# Mutating a minibinder against hydrogenase-4 component A

A loop tyrosine, offering both an aromatic face and a hydrogen-bonding hydroxyl, marks the site considered here on hydrogenase-4 component A from Moorellales. Its partner is a 92-residue minibinder. All structures and outcomes are computed predictions, untested by experiment.

Target sequence: MGKIVVTPENCTGCKACMMVCSLVHEKAASYRRSRIRIKKNEEIEEATPVVCQQCDEAPCMDVCPVEAIRRNEKNEVLLFSDECTGCQLCIEACPYDAIFFDAEKGAAFKCDLCGGEPACVTMCKLPRAIRYES

Starting binder: PIIRIRKFQLPPELKERKKEIFKENSFTYEEVIRIIENASVDERVREFFKEVLEIFPSGYVIVGVDDDEDHLYVFLINAEGDFLEVEFDIRP

This is the structural model for those sequences.
């Protein structure tokens, strides 16, 4: 099973990962529809990628009342937005704040690892602030 | 108001995915203008941003328009994978 590993020290805050993530998932570039976010602290000029950490005991899965969050055959925790009812309990439960809400669809969404080839990792090759470990 | 333009280059690995994903997914000028007119920003800022958008060269298509509390964004790409982010700082 794979996950995205974050090295915040290497992050420049360029947001290219957010750009490419939204492009591949939403067929449009949009920072607010990206499943990875850059949290900036401008006082100390630090930026941190925020993305699903594929928790062993996924709190988001535990709280979903309609079981729209579940593991696939690779043991990856996935959120099926078409089954989501919009209660947002998973957003509150995520210890990394890595689950987001789409107000137009009325559903939550999160990183799905791009099926094992994360575009955000490919985009971030030079600084390597985000890596894929399987 | 400050306008910043940032350029990105899609890695070769993603360029083939770009052609498949984006060949039919672009915004028309009218859709972009509608989004900008609905943004919660000063009219002077909105008009200036529209003027900046009209001068982008041929060969680019708009692939995203977005906003947050502090910024208005337009994203453009060409066939070579040159990607532009036009960012307008809307903080007072």
């Amino acid at each position: 099973m794979g996950k995205i590993v974050v090295t915040p020290e290497n992050c420049t805050g360029c947001k290219a990962c957010m750009m490419v993530c939204s492009l591949v998932h939403e067929k449009a570039a949009s920072y607010r529809r990206s499943r990875i976010r850059i949290k900036k602290n401008e006082e100390i000029e630090e930026a941190t990628p925020v993305v699903c950490q594929q928790c062993d005991e996924a709190p988001c899965m535990d709280v979903c009342p309609v079981e729209a969050i579940r593991r696939n055959e690779k043991n990856e925790v996935l959120l099926f937005s078409d089954e989501c009812t919009g209660c947002q309990l998973c957003i509150e439960a995520c210890p990394y704040d890595a689950i987001f809400f789409d107000a137009e669809k009325g559903a939550a969404f999160k990183c799905d690892l791009c099926g094992g080839e994360p575009a955000c990792v490919t985009m971030c090759k030079l600084p390597r602030a985000i890596r894929y470990e399987s | 108001p400050i306008i910043r333009i940032r350029k990105f280059q899609l890695p070769p690995e993603l360029k083939e995915r770009k052609k498949e994903i984006f060949k039919e997914n672009s915004f028309t000028y009218e859709e972009v203008i509608r989004i900008i007119e609905n943004a919660s920003v000063d009219e002077r800022v909105r008009e200036f941003f529209k003027e900046v958008l009209e001068i982008f060269p041929s060969g680019y298509v708009i692939v995203g328009v977005d906003d947050d509390e502090d910024h208005l964004y337009v994203f453009l790409i060409n066939a070579e994978g040159d990607f532009l982010e036009v960012e307008f700082d809307i903080r007072p």

In the starting model this tyrosine, target Y31, meets binder R6, Y73, F75 and E85, while binder D66 engages the target's S30–R32 stretch. Binder F8, L10, P11, L14 and F83 cover a largely nonpolar helical surface that includes target M19, L23, T122 and M123. Each mutant is made from, and compared with, the best design so far, called the reference.

## R34E/D66E

The R34E/D66E mutant is predicted to bind better and becomes the reference. On binder strand 2, E66 keeps the aspartate's hydrogen bonds to target S30 and the backbone of Y31 and R32, adding packing against Y31 but losing the R32 salt bridge. The longer side chain may fit this loop more closely, although its effect cannot be separated from that of R34E, in helix 2 without steady target contact.

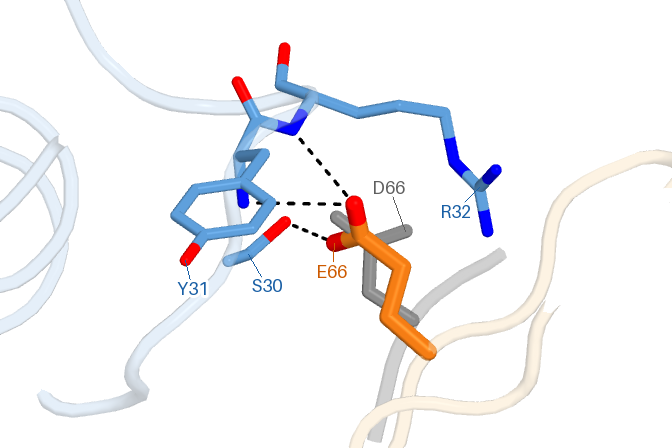
D66E beside target S30, Y31 and R32, with the old side chain gray, the new one orange and target residues blue. The close-ups each come from a single predicted structure, whose polar contacts are dashed; a bond that most other predictions lack is treated as absent in the text.

## Q9L/R17I/V63I

Q9L/R17I/V63I leaves predicted binding about the same, and the reference stands. Binder position 9 only grazes target M123 either way, and I17 gives up the arginine's packing on target V24. Binder I63 rests against target A29, whereas valine packs on L23 and forms a backbone hydrogen bond with A29. Together these shifts appear tolerable.

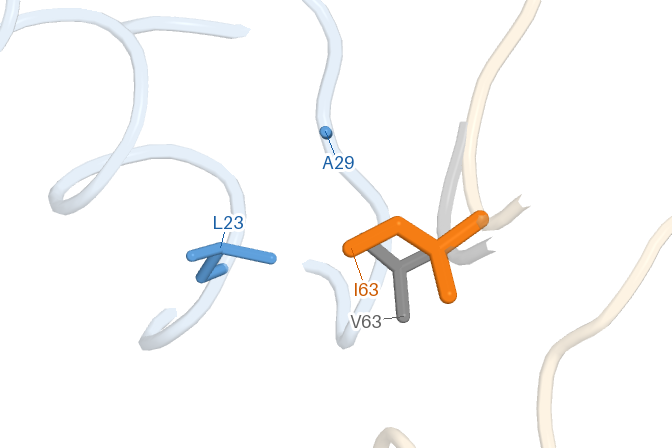
V63I with target L23 and A29.

## L10V/L14T/F75Y

With L10V/L14T/F75Y, the design is predicted to bind far worse, and it cannot be placed reliably on the target. In the reference, binder L10 brushes target V20 and L23, L14 contacts target V24, and F75 lies against target M19, A29 and Y31. Shortening both leucines and adding hydroxyls plausibly spoils this nonpolar fit, but no single mutation can be blamed.

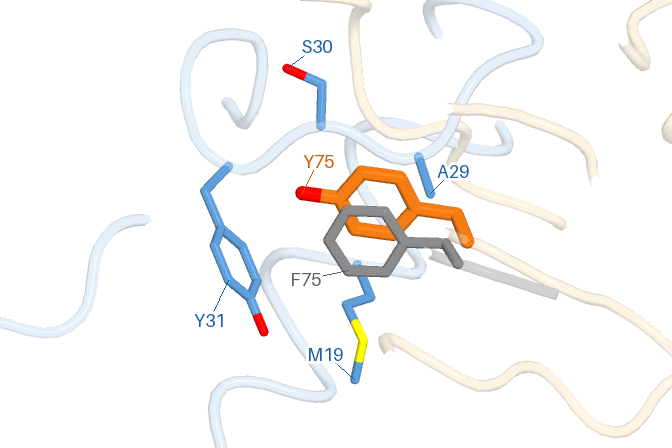
F75Y, overlaid on the reference pose, with target M19, A29, S30 and Y31.

## F8Y/E66W/F75W

F8Y/E66W/F75W is also predicted to bind far worse, with no dependable arrangement of the complex. The binder's original F8 covers target A16 and M19, F75 sits between target M19 and Y31, and E66 hydrogen bonds to the tyrosine's loop. Three larger side chains may crowd these sites, and tryptophan cannot accept hydrogen bonds as a carboxylate does.

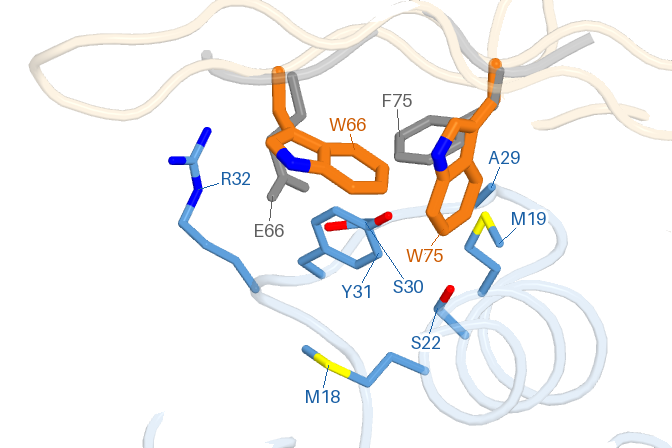
E66W and F75W, overlaid on the reference pose, near target M19 and A29–R32.

## Q9Y/D67E

Predicted binding is essentially unchanged by Q9Y/D67E, which is not retained. Binder Y9 skims target M123, as glutamine does. Binder E67 preserves a hydrogen bond to target R32 through its own backbone, an interaction that should depend little on side-chain length.

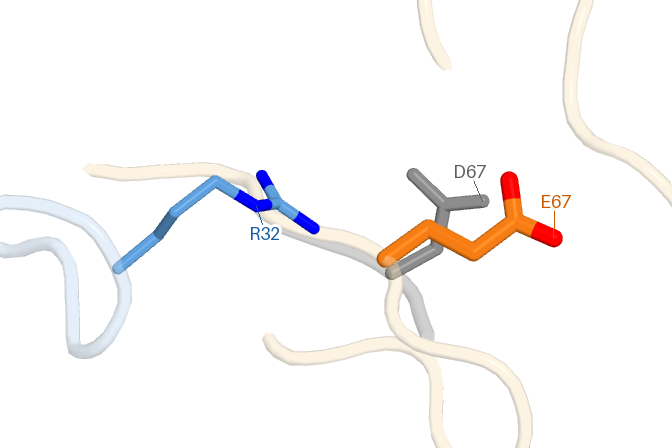
D67E with target R32.

## L14E/R17M

The L14E/R17M mutant is predicted to bind far worse, and its position on the target is uncertain. Both original residues, on binder helix 1, pack against target V24. Placing a charged glutamate against nonpolar surface is a likely penalty, though losing the arginine may contribute.

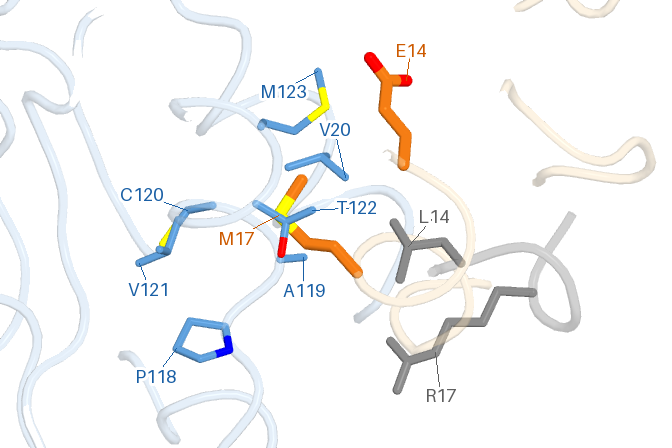
L14E and R17M, overlaid on the reference pose, near target V20, A119, T122 and M123.

## E66L

On its own, E66L gives a design predicted to bind far worse, without a reliable bound structure. Leucine could supply packing, but its side chain cannot reproduce the glutamate's hydrogen bonds to target S30 and the backbone of Y31 and R32. This isolated change suggests that those polar contacts help anchor the binder.

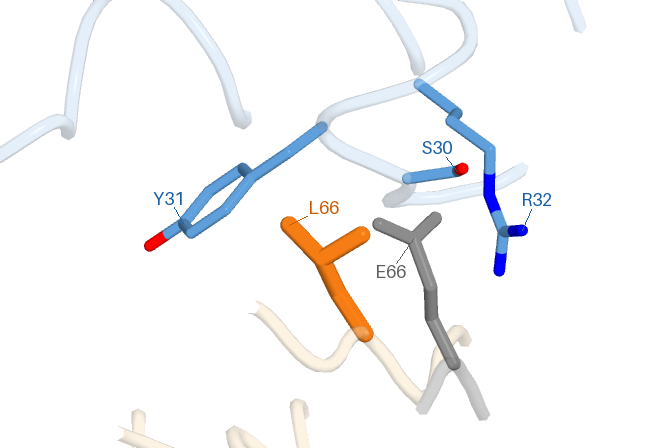
E66L with target S30, Y31 and R32.

## E66Q

The E66Q mutant is predicted to bind worse, a smaller setback than with leucine, although its placement is again unresolved. Glutamine retains glutamate's length and some hydrogen bonding but lacks its charge. The target loop, with its backbone amides and positive R32, therefore seems to prefer a carboxylate.

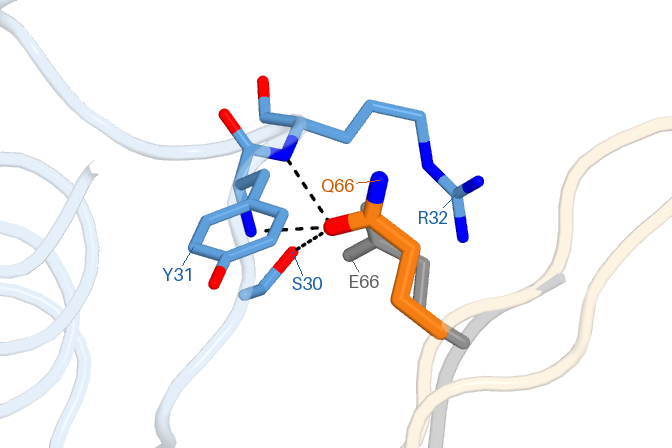
E66Q with target S30, Y31 and R32.

## K18F/F75A

K18F/F75A is predicted to bind better, and both mutations enter the reference. Binder K18 has no lasting target contact, whereas F18 reaches from helix 1 onto target V20, L23 and V24. Nearby, binder L14 moves from target V24 to V20 and A119.

On strand 3, A75 surrenders the ring's packing against target M19 and Y31 and only grazes A29. The new hydrophobic contact at position 18 may outweigh that loss, but the pair does not establish what either mutation does alone.

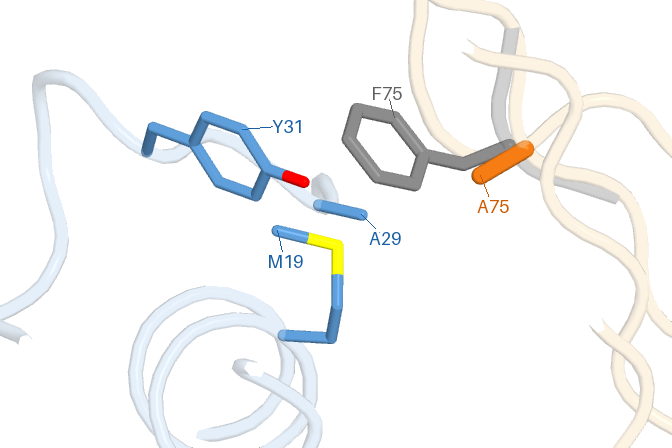
F75A with target M19, A29 and Y31.

## P11Y/E85A/E87A

The P11Y/E85A/E87A mutant is predicted to bind far worse and yields no trustworthy complex. In the reference, binder P11 rests on target T122 and M123, while both strand 4 glutamates hydrogen bond to target Y31. Alanines cannot make those bonds, and replacing proline may reshape the binder loop. Either could account for the decline.

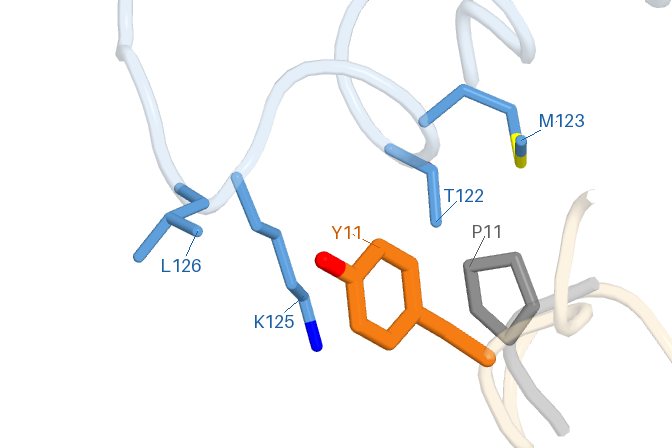
P11Y with target T122, M123, K125 and L126.

## N25P

With N25P alone, the design is predicted to bind better, so the proline is carried forward. Neither residue at this binder loop position steadily touches the target. Elsewhere, binder F8 gains packing on target C14, binder I21 and F22 lose contacts with target K27 and L23 respectively, and an intermittent salt bridge from binder E66 to target R32 drops out. These contacts do not explain the gain; proline may usefully stiffen the loop.

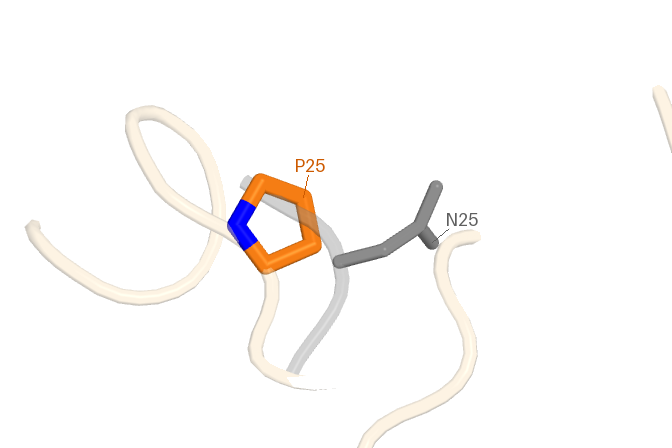
N25P, with no target residue close enough to be drawn.

## F18M/P92Q

F18M/P92Q makes little difference to predicted binding and is set aside. Binder M18 retains packing on target V20 and L23 but not V24, and the binder's terminal residue has no steady contact in either form. A flexible nonpolar side chain thus appears able to stand in for the ring.

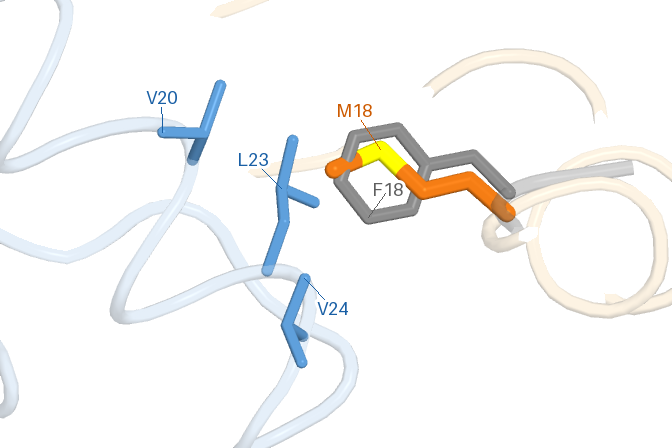
F18M with target V20, L23 and V24.

## R17E/F83A/E85R

The R17E/F83A/E85R mutant is predicted to bind worse. Binder E17 loses the arginine's hydrogen bond to the backbone of target E117, and A83 loses most of the ring's contact with target M19 and L23. Binder R85 still bonds to target Y31 and also reaches the backbone of C14 and K15, while binder R6 loses its bond to that tyrosine. Although binder E87 also gains links to target K15 and Y31, the new polar contacts apparently fail to offset the losses.

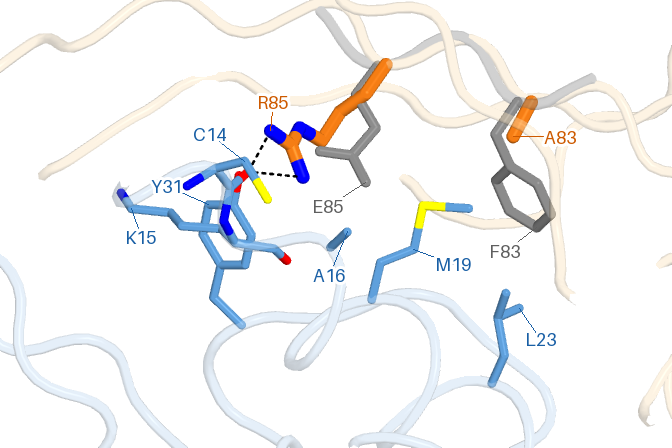
E85R and F83A with target C14, K15, M19, L23 and Y31.

## S26A/F48A/A75F

S26A/F48A/A75F is predicted to bind better and replaces the reference. The restored binder F75 again packs on target M19, A29 and Y31, and binder E66 recovers packing on Y31 and its salt bridge with target R32. Binder A26 loses the serine's hydrogen bond to the backbone of target K27, while position 48, in helix 3, makes no steady target contact. Refilling the space beside the tyrosine is the most direct explanation, though the mutations are not tested separately.

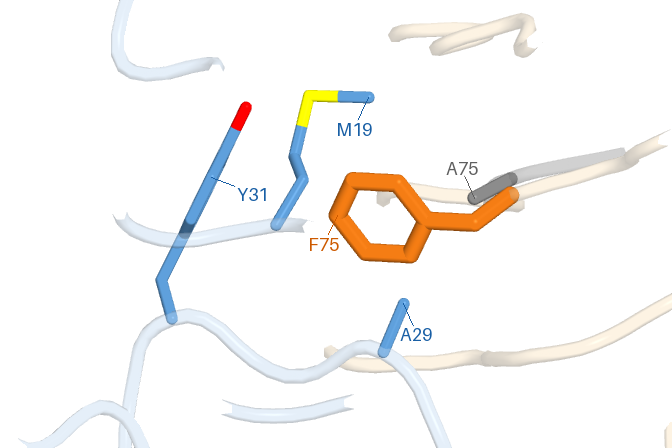
A75F with target M19, A29 and Y31.

## I3V/R17Q/D42S

With I3V/R17Q/D42S, the design is predicted to bind worse. Binder positions 3 and 42 lack persistent target contacts before and after. Binder Q17 loses the hydrogen bond to the backbone of target E117 and merely brushes V24, while binder L14 loses packing on target V20 and M123. The arginine may help seat helix 1, although indirect effects of the other mutations remain possible.

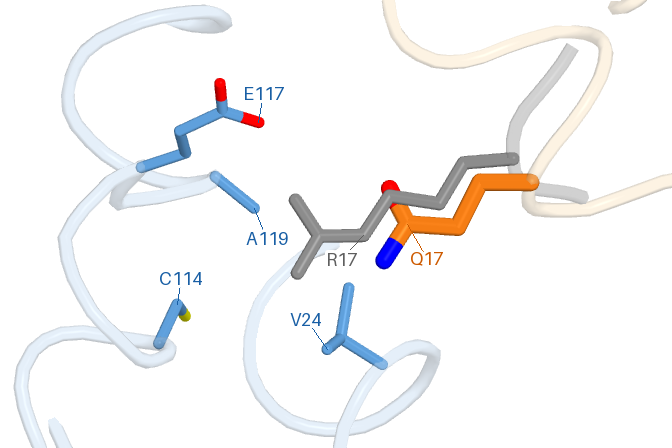
R17Q with target V24, C114, E117 and A119.

## E13K

E13K is predicted to bind about as well as the reference and is not adopted. Binder E13 packs on target T122 and pairs with K125, whereas the lysine pairs with target E117. Having both charges within reach probably lets one salt bridge replace the other.

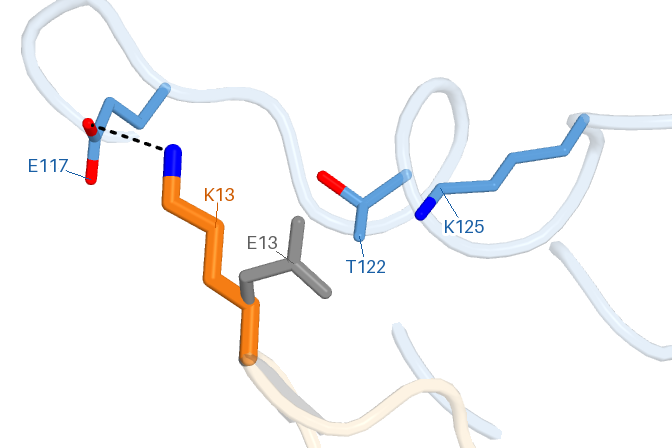
E13K with target E117, T122 and K125.

## The combined K18F/N25P/S26A/R34E/F48A/D66E design

The best design is the reference established by S26A/F48A/A75F, and it is predicted to bind far better than the start, with a confidently modelled interface. Position 75 has returned to its original phenylalanine.

Final binder: PIIRIRKFQLPPELKERFKEIFKEPAFTYEEVIEIIENASVDERVREAFKEVLEIFPSGYVIVGVEDDEDHLYVFLINAEGDFLEVEFDIRP

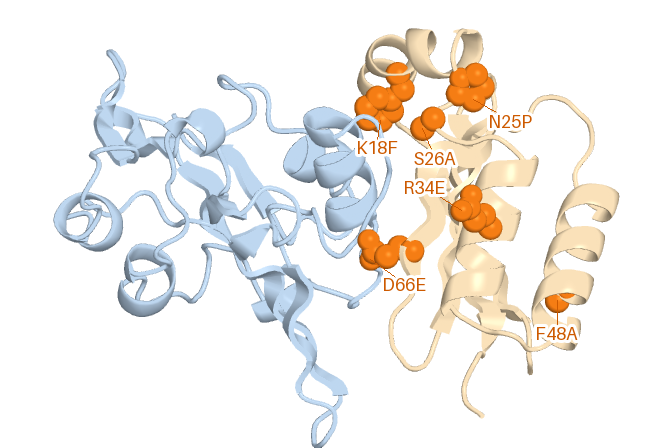
The final complex, with the target pale blue, the binder pale orange and side chains that differ from the start as orange spheres.

Around target Y31, the predictions favor a carboxylate at binder position 66, where glutamate outperforms both glutamine and leucine. Less directly, they favor phenylalanine at 75 and hydrogen-bonding partners such as binder R6 and E85, with the backbone of binder positions 63 and 67 holding the same loop.

Over the target's helices, they favor nonpolar coverage from binder F8, P11, L14 and F83, with phenylalanine or methionine at 18 and arginine at 17 to reach the target backbone. Most of these preferences are inferred from combined mutations. Proline at 25 is favored without steady contact, and position 13 accepts either charge.

The changes to avoid are removing the charge at 66 and, more tentatively, making 14 polar, enlarging the rings at 8 and 75, trimming F83, or stripping away the glutamates that hydrogen bond to the target's tyrosine.